# Mutating a nanobody against a Bradyrhizobium DUF6894 protein

The target, a DUF6894 domain-containing protein from Bradyrhizobium (possibly just one domain): MRFFFNVQDRLRIEDEVGREFSLASEAVAFAKHLAADIRCLETAVRPTLAIEVVAETAERIHREPVFA

The starting nanobody: QVQLVESGGGLVQAGGSLRLSCAASESISSFFGVGWFRQAPGPEREFVATILIGYDIPYYRNSVKGRFTISRDNAKNTVYLQMNNMKPEDTAVYYCAAHSRTIRRYFGDPNYWGQGTQVTVSS

Predicted structure:
């Protein structure tokens, strides 16, 4: 199944390509790694910054806060 | 010393296409992200597109979605911006920019910048 990893803050920047995973839990783990990398690199706390995981069915699977 | 060198800029008619290239002096796998910013006459550089190298995720400014495509060629240490259906408002100096994997920085202010390449879209 294809999952999309949108960057969400005050505005939403959509992943238009997505990535194939067999399980939704794998997509969530991928988003947690991405969020952790951004947290380690970003110099300012942005409390609304998150990675939104959306399935190809348009179902919102998970929201991973970068800070928090 | 990291160097980014842009090429492919020029003059194009509205509706036309250009492809920008950004050649890096080291492996692009060493960056967290590589992308493009642009500056029209006015005060600010604006985000255009980036690709997160280890994650292979492209992100686009809303006004270029469906028209611009960012891609990479790891063997050539090069990132491309394919710009289709160009509009006069796309006229700007386009800068390649890269984020380090290890140096903390505000993501709106990438660690490394190219010199820029002029893109002009005539109506």
């Amino acid at each position: 199944m294809r999952f999309f990893f949108n960057v969400q803050d005050r505005l939403r920047i959509e992943d238009e390509v997505g990535r194939e995973f067999s399980l939704a839990s794998e997509a969530v783990a991928f988003a947690k790694h991405l969020a952790a990398d951004i947290r380690c690199l970003e110099t300012a706390v942005r409390p609304t910054l998150a990675i939104e995981v959306v399935a190809e069915t348009a179902e919102r699977i998970h929201r991973e806060p970068v800070f928090a | 010393q990291v160097q980014l060198v842009e090429s492919g800029g020029g003059l194009v008619q509205a509706g036309g296409s250009l492809r920008l290239s950004c050649a890096a002096s080291e492996s692009i796998s060493s960056f967290f992200g590589v992308g493009w910013f642009r500056q029209a006459p006015g005060p600010e550089r604006e985000f255009v597109a980036t690709i997160l190298i280890g994650y292979d995720i492209p992100y686009y400014r809303n006004s270029v979605k469906g028209r611009f495509t960012i891609s990479r060629d790891n063997a050539k240490n090069t990132v491309y911006l394919q710009m289709n259906n160009m509009k006069p408002e796309d006229t700007a100096v386009y800068y390649c920019a890269a984020h380090s994997r290890t140096i903390r920085r505000y993501f709106g202010d990438p660690n490394y910048w190219g010199q820029g390449t002029q893109v002009t879209v005539s109506s």

The target site has a helical face (F30, H33, L34, D37, I38, C40, L41), strand residues (F5, V7, R19) and loops (I13 to V17, E42, T43, R46). All structures and binding effects here are computed and would need checking in the lab.

Mutations are always in the nanobody, numbered sequentially rather than by an antibody scheme. Each mutant is built on and compared with the current lead, initially the starting design.

## 1. Positions 55 and 105

We begin with Y to R at position 55 and R to T at position 105. Y55, in CDR2, rests against target F30, H33, L34 and D37. It hydrogen-bonds to D37 and the H33 backbone, and through its own backbone to R19. R105, in CDR3, pairs backbones with target L41. Does predicted affinity rise or fall?

Result: It falls sharply. No reliable bound structure emerges, so there are no new contacts to read. Arginine may be a poor substitute for a flat ring, though either mutation could be responsible.

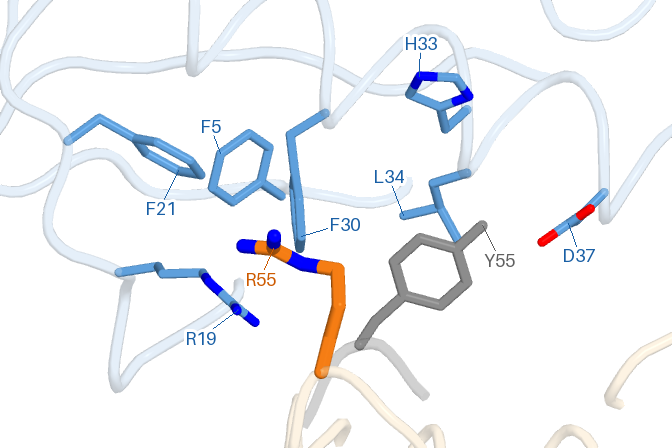
Y to R at position 55, overlaid on the lead's pose, with the old side chain gray, the new one orange, and target residues including F30, H33 and D37 blue. Only one of the repeated predictions is pictured each time, with dashes for its possible hydrogen bonds; the text follows the consensus of the predictions, so the two can differ.

## 2. Positions 55, 103 and 106

This mutant has Y to D at position 55, I to V at 103 and Y to F at 106. Y55 lies on the target helix, I103 grazes target L41, and Y106's backbone hydrogen-bonds to target T43. Is affinity expected to increase?

Result: No; a large decrease is expected, and the docking is uncertain. Aspartate is the likeliest cause, since it replaces a ring with negative charge near target D37.

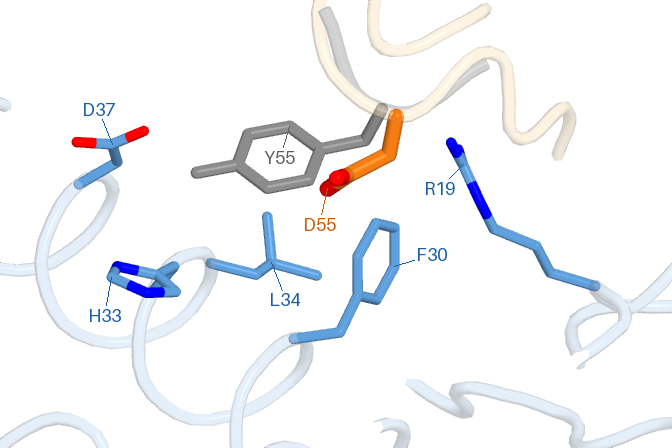
Y to D at position 55, overlaid on the lead's pose, near target H33 and D37.

## 3. Positions 52, 59 and 107

Here we have L to I at position 52, Y to S at 59 and F to G at 107. L52 brushes target L34. Y59 covers target V7 and I13 to D15 and hydrogen-bonds to the F5 backbone. F107 contacts target I38, L41 and E42. Is predicted binding impaired?

Result: Yes, severely, with no dependable pose. Removing two aromatic rings probably sacrifices too much buried surface.

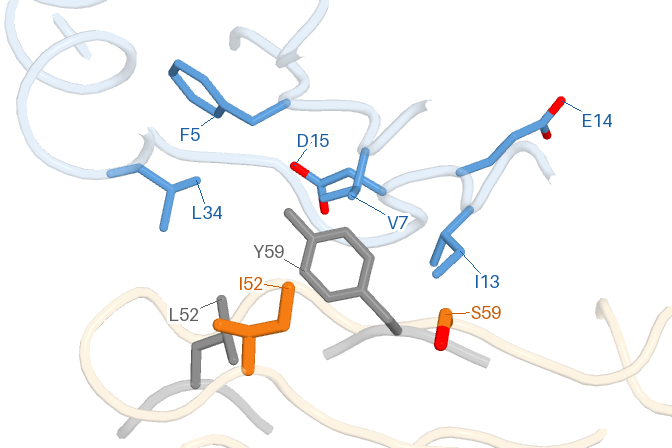
Y to S at position 59 and L to I at 52, with target F5, V7, I13 and L34.

## 4. Positions 55 and 104

Take Y to M at position 55, on the target helix, with R to H at 104. R104 leans on target C40 and L41 and hydrogen-bonds to the C40 and E42 backbones. True or false: this makes a weaker predicted binder.

Result: True, much weaker, and the complex is unresolved. Methionine lacks tyrosine's hydroxyl and histidine lacks arginine's reach, so both sites may suffer.

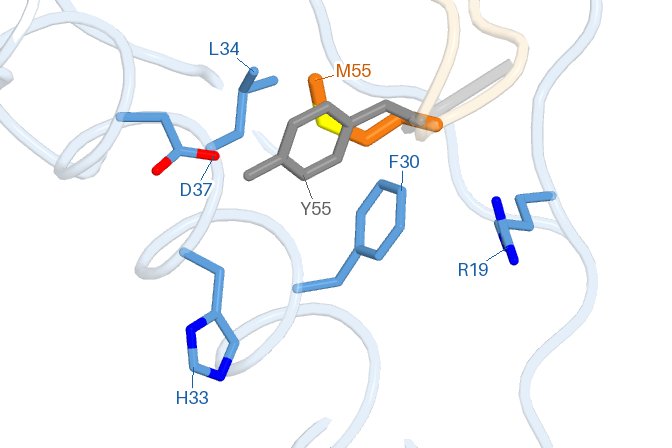
Y to M at position 55, overlaid on the lead's pose, beside target F30, L34 and D37.

## 5. Positions 32 and 52

Now come F to R at position 32 and L to F at 52. F32, in CDR1, sits against target I38 and L41, while L52 skims target L34. Is predicted affinity gained or lost?

Result: Much is lost, and no convincing arrangement appears. A charge against this hydrophobic patch, or crowding by the new ring, could explain it.

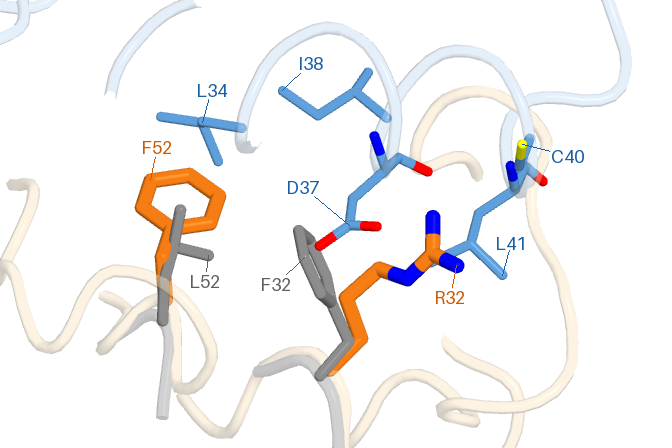
F to R at position 32 and L to F at 52, overlaid on the lead's pose, with target L34, I38 and L41.

## 6. Positions 58, 59 and 104

This mutant combines P to H at position 58, Y to V at 59 and R to I at 104. P58 touches target V17, while Y59 and R104 hydrogen-bond to the target's backbone. Should we expect tighter binding?

Result: No; far weaker binding is expected, in an uncertain orientation. Neither valine nor isoleucine can make those side-chain hydrogen bonds, which may be the cost.

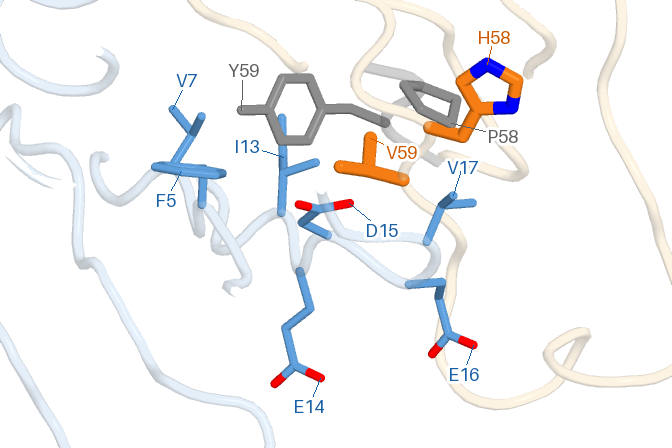
Y to V at position 59 and P to H at 58, with target F5, V7 and V17.

## 7. Positions 58 and 107

Consider P to F at position 58 and F to I at 107. P58 meets target V17. F107 contacts target I38, L41 and E42, with a backbone hydrogen bond to E42. Does binding suffer in the prediction?

Result: Not at all; it is enhanced, and this becomes the current lead. F58 keeps V17 and adds a backbone hydrogen bond with target E16, possibly because it has the amide hydrogen that proline lacks. I107 keeps only E42, while nanobody L52 and Y106 settle against target L34 and R46, respectively. The two mutations' contributions can't be separated.

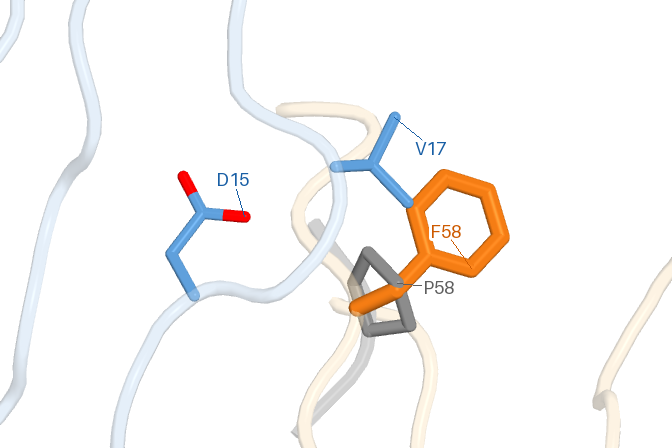
P to F at position 58, beside target D15 and V17.

## 8. Positions 55, 99 and 106

The mutations are Y to V at position 55, H to L at 99 and Y to H at 106. Y55 spans the target helix, H99 lightly touches target L41, and Y106 lies against target R46. True or false: predicted binding weakens.

Result: True, greatly, with no trustworthy pose. Valine is probably too short to replace Y55, though the other mutations may contribute.

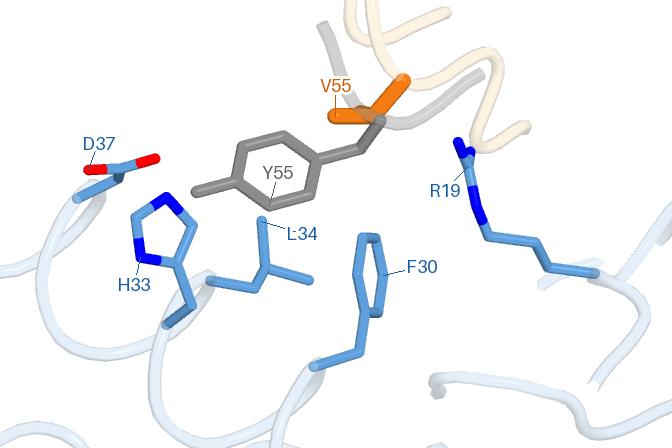
Y to V at position 55, facing target F30, H33, L34 and D37.

## 9. Position 58

Here the only mutation is F to M at position 58. F58 contacts target V17 and pairs backbones with E16. Which way does predicted affinity move?

Result: It barely moves, so the lead stays. M58 only skims target E14 to V17, suggesting that neither the ring nor a steady E16 bond is essential.

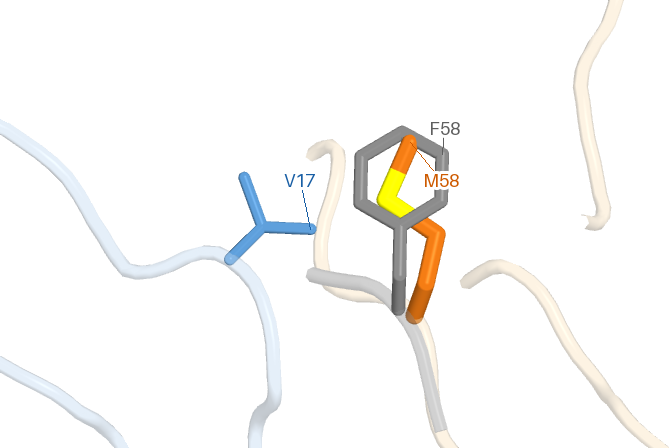
F to M at position 58, next to target V17.

## 10. Positions 104 and 106

Within CDR3, we try R to Y at position 104 and Y to Q at 106. R104 touches target L41 and hydrogen-bonds to the C40 and E42 backbones, while Y106 touches target R46. Is an affinity increase expected?

Result: No; a steep drop is expected, with no clear binding mode. Arginine suits the exposed carbonyls at a helix end, and tyrosine may not replace it.

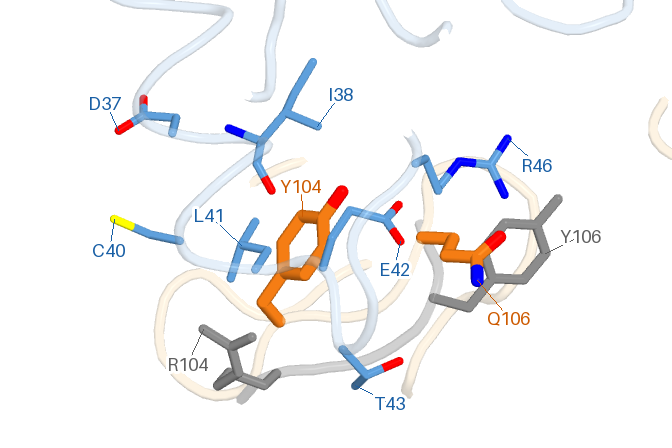
R to Y at position 104 and Y to Q at 106, overlaid on the lead's pose, with target C40, E42 and R46.

## 11. Positions 55 and 100

This mutant pairs Y to E at position 55 with S to Y at 100. Y55 hydrogen-bonds to target D37, and S100 grazes target L41. Is modelled binding impaired?

Result: Yes, heavily, and the nanobody can't be placed reliably. Glutamate may repel D37, and Y100 may crowd the interface.

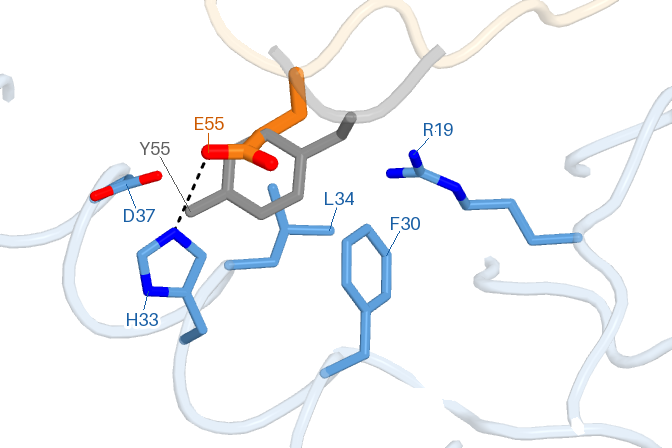
Y to E at position 55, near target R19, H33 and D37.

## 12. Position 106

We make Y to S at position 106, where the ring rests on target R46. True or false: the predicted binder is weaker.

Result: False; it is stronger and becomes the current lead. S106 hydrogen-bonds to R46, and nanobody I107 now reaches target I38. A small hydroxyl group seems to suit this polar edge and may let CDR3 sit closer.

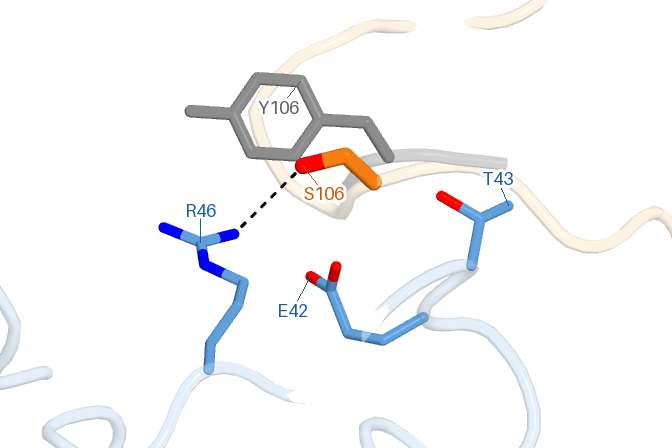
Y to S at position 106, with target E42, T43 and R46.

## 13. Positions 55, 58 and 104

Here are Y to R at position 55, F to V at 58 and R to F at 104. Y55 contacts the target helix, F58 meets target E16 and V17, and R104 meets target L41 and E42. Does the mutant gain or lose predicted affinity?

Result: It loses a great deal, with no credible pose. Giving up side-chain hydrogen bonds from both Y55 and R104 is a plausible reason.

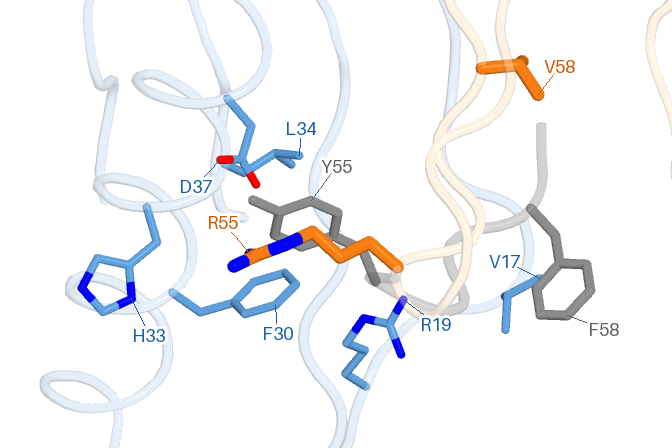
Y to R at position 55 and F to V at 58, with target V17, F30 and D37.

## 14. Position 55

Now take Y to L at position 55 alone. The tyrosine contacts target F30, H33, L34 and D37, hydrogen-bonding to H33 and D37. Is binding expected to strengthen?

Result: No; it is expected to weaken greatly, leaving the docking uncertain. This isolates position 55: hydrophobic bulk apparently can't replace the ring and hydroxyl.

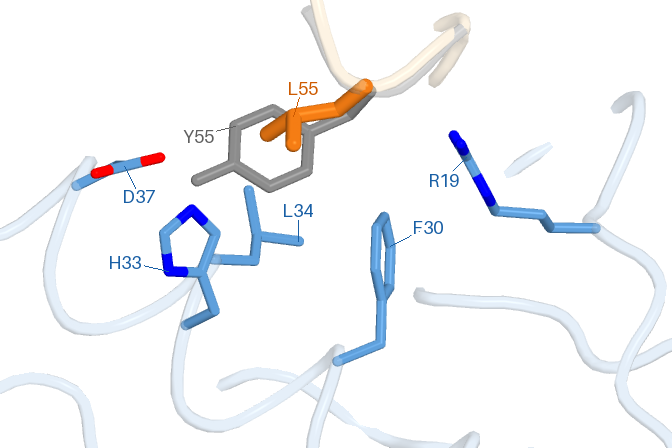
Y to L at position 55, facing target F30, H33, L34 and D37.

## 15. Positions 34 and 58

This mutant has V to M at position 34 and F to I at 58. Nanobody V34 has no lasting target contact, while F58 engages target E16 and V17. Is predicted binding harmed?

Result: No, it is preserved, and the lead stays. M34 remains off the interface, and I58 keeps both contacts, again suggesting that position 58 needs no ring.

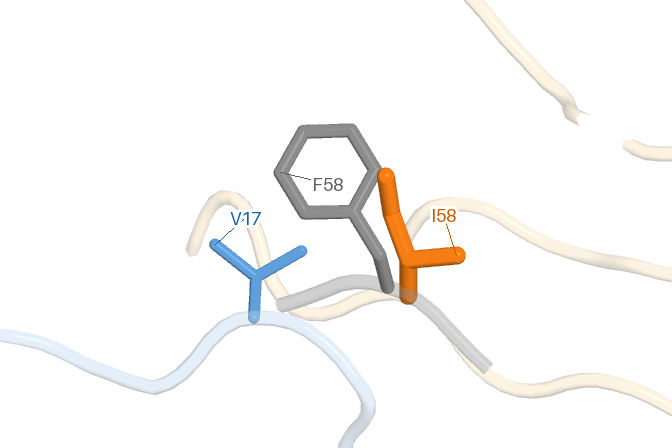
F to I at position 58, beside target V17.

## 16. Positions 55, 104 and 105

We combine Y to F at position 55, R to K at 104 and R to V at 105. The Y55 and R104 side chains hydrogen-bond to the target, and R105 pairs backbones with target L41. True or false: modelled binding weakens.

Result: True, by a lot, although a pose survives. F55 keeps its packing but loses the bonds to target H33 and D37. K104 loses the bond to target E42, while V105 keeps its backbone pairing. Nanobody F32 and L52 also leave target L34, and S106 releases target R46. Packing alone seems insufficient, though no one mutation can be blamed.

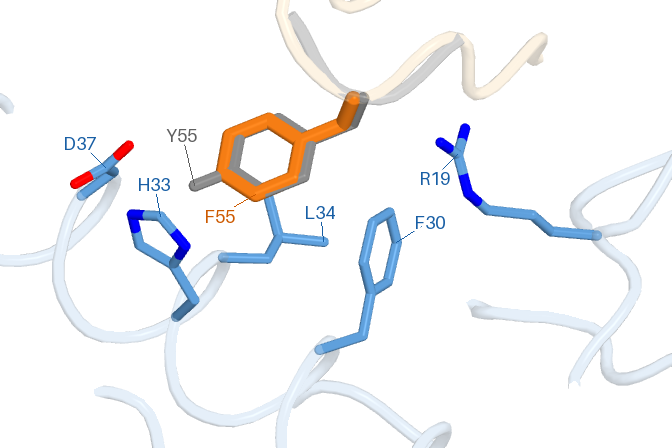
Y to F at position 55, with target F30, H33 and D37.

## 17. Positions 33, 34 and 57

The mutations are G to A at position 33, V to M at 34 and I to L at 57. Nanobody G33 and V34 make no persistent target contact, while I57 touches target F5, D15 and F30. Does predicted affinity go up or down?

Result: It goes up, making this the current lead. L57 keeps F5 and F30 but leaves D15, and A33 and M34 stay off the target. Nanobody F58 loses its bond to target E16, and Y60 loses its E16 contact. These contacts don't explain the gain, and no single mutation can be credited.

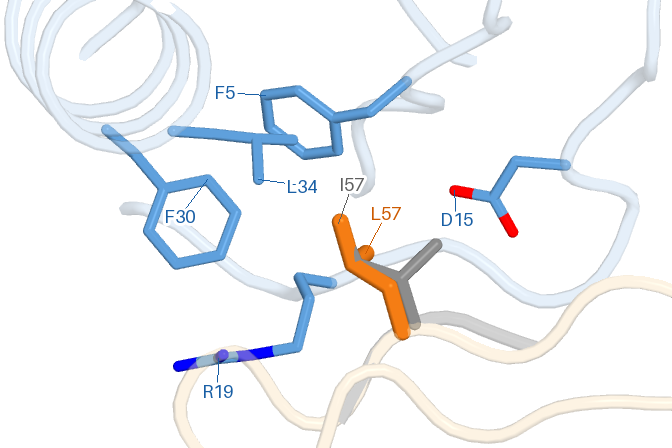
I to L at position 57, with target F5, D15 and F30.

## What this target wants

The best design overall is mutant 17: QVQLVESGGGLVQAGGSLRLSCAASESISSFFAMGWFRQAPGPEREFVATILIGYDLFYYRNSVKGRFTISRDNAKNTVYLQMNNMKPEDTAVYYCAAHSRTIRRSIGDPNYWGQGTQVTVSS

It carries the mutations of mutants 7, 12 and 17, giving A33, M34, L57, F58, S106 and I107. It is predicted to bind far better than the start, with a confidently modelled interface.

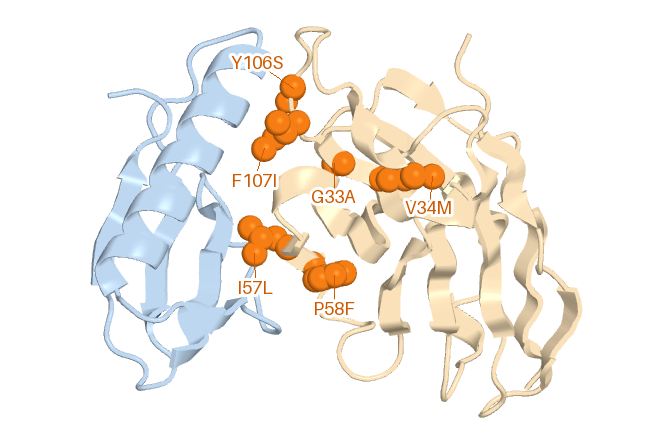
The final complex, with the target pale blue, the nanobody pale orange and side chains that differ from the start as orange spheres.

Above all, the predictions favor tyrosine at position 55, with its ring on the target helix and hydrogen bonds to H33 and D37. They also favor keeping Y59 by target F5 and V7, and R104 by the target's helix end, though these were only changed alongside other positions.

Around these, the favored design sets hydrophobic side chains against hydrophobic target residues: F32 and L52 on L34, L57 on F5 and F30, and I107 on I38. Position 58 tolerates phenylalanine, methionine or isoleucine. At position 106, serine is preferred to tyrosine, and it ends up hydrogen-bonding to target E42 and R46.

The predictions argue against replacing Y55 and, more tentatively, against shrinking Y59, swapping out R104 or putting a charge at position 32.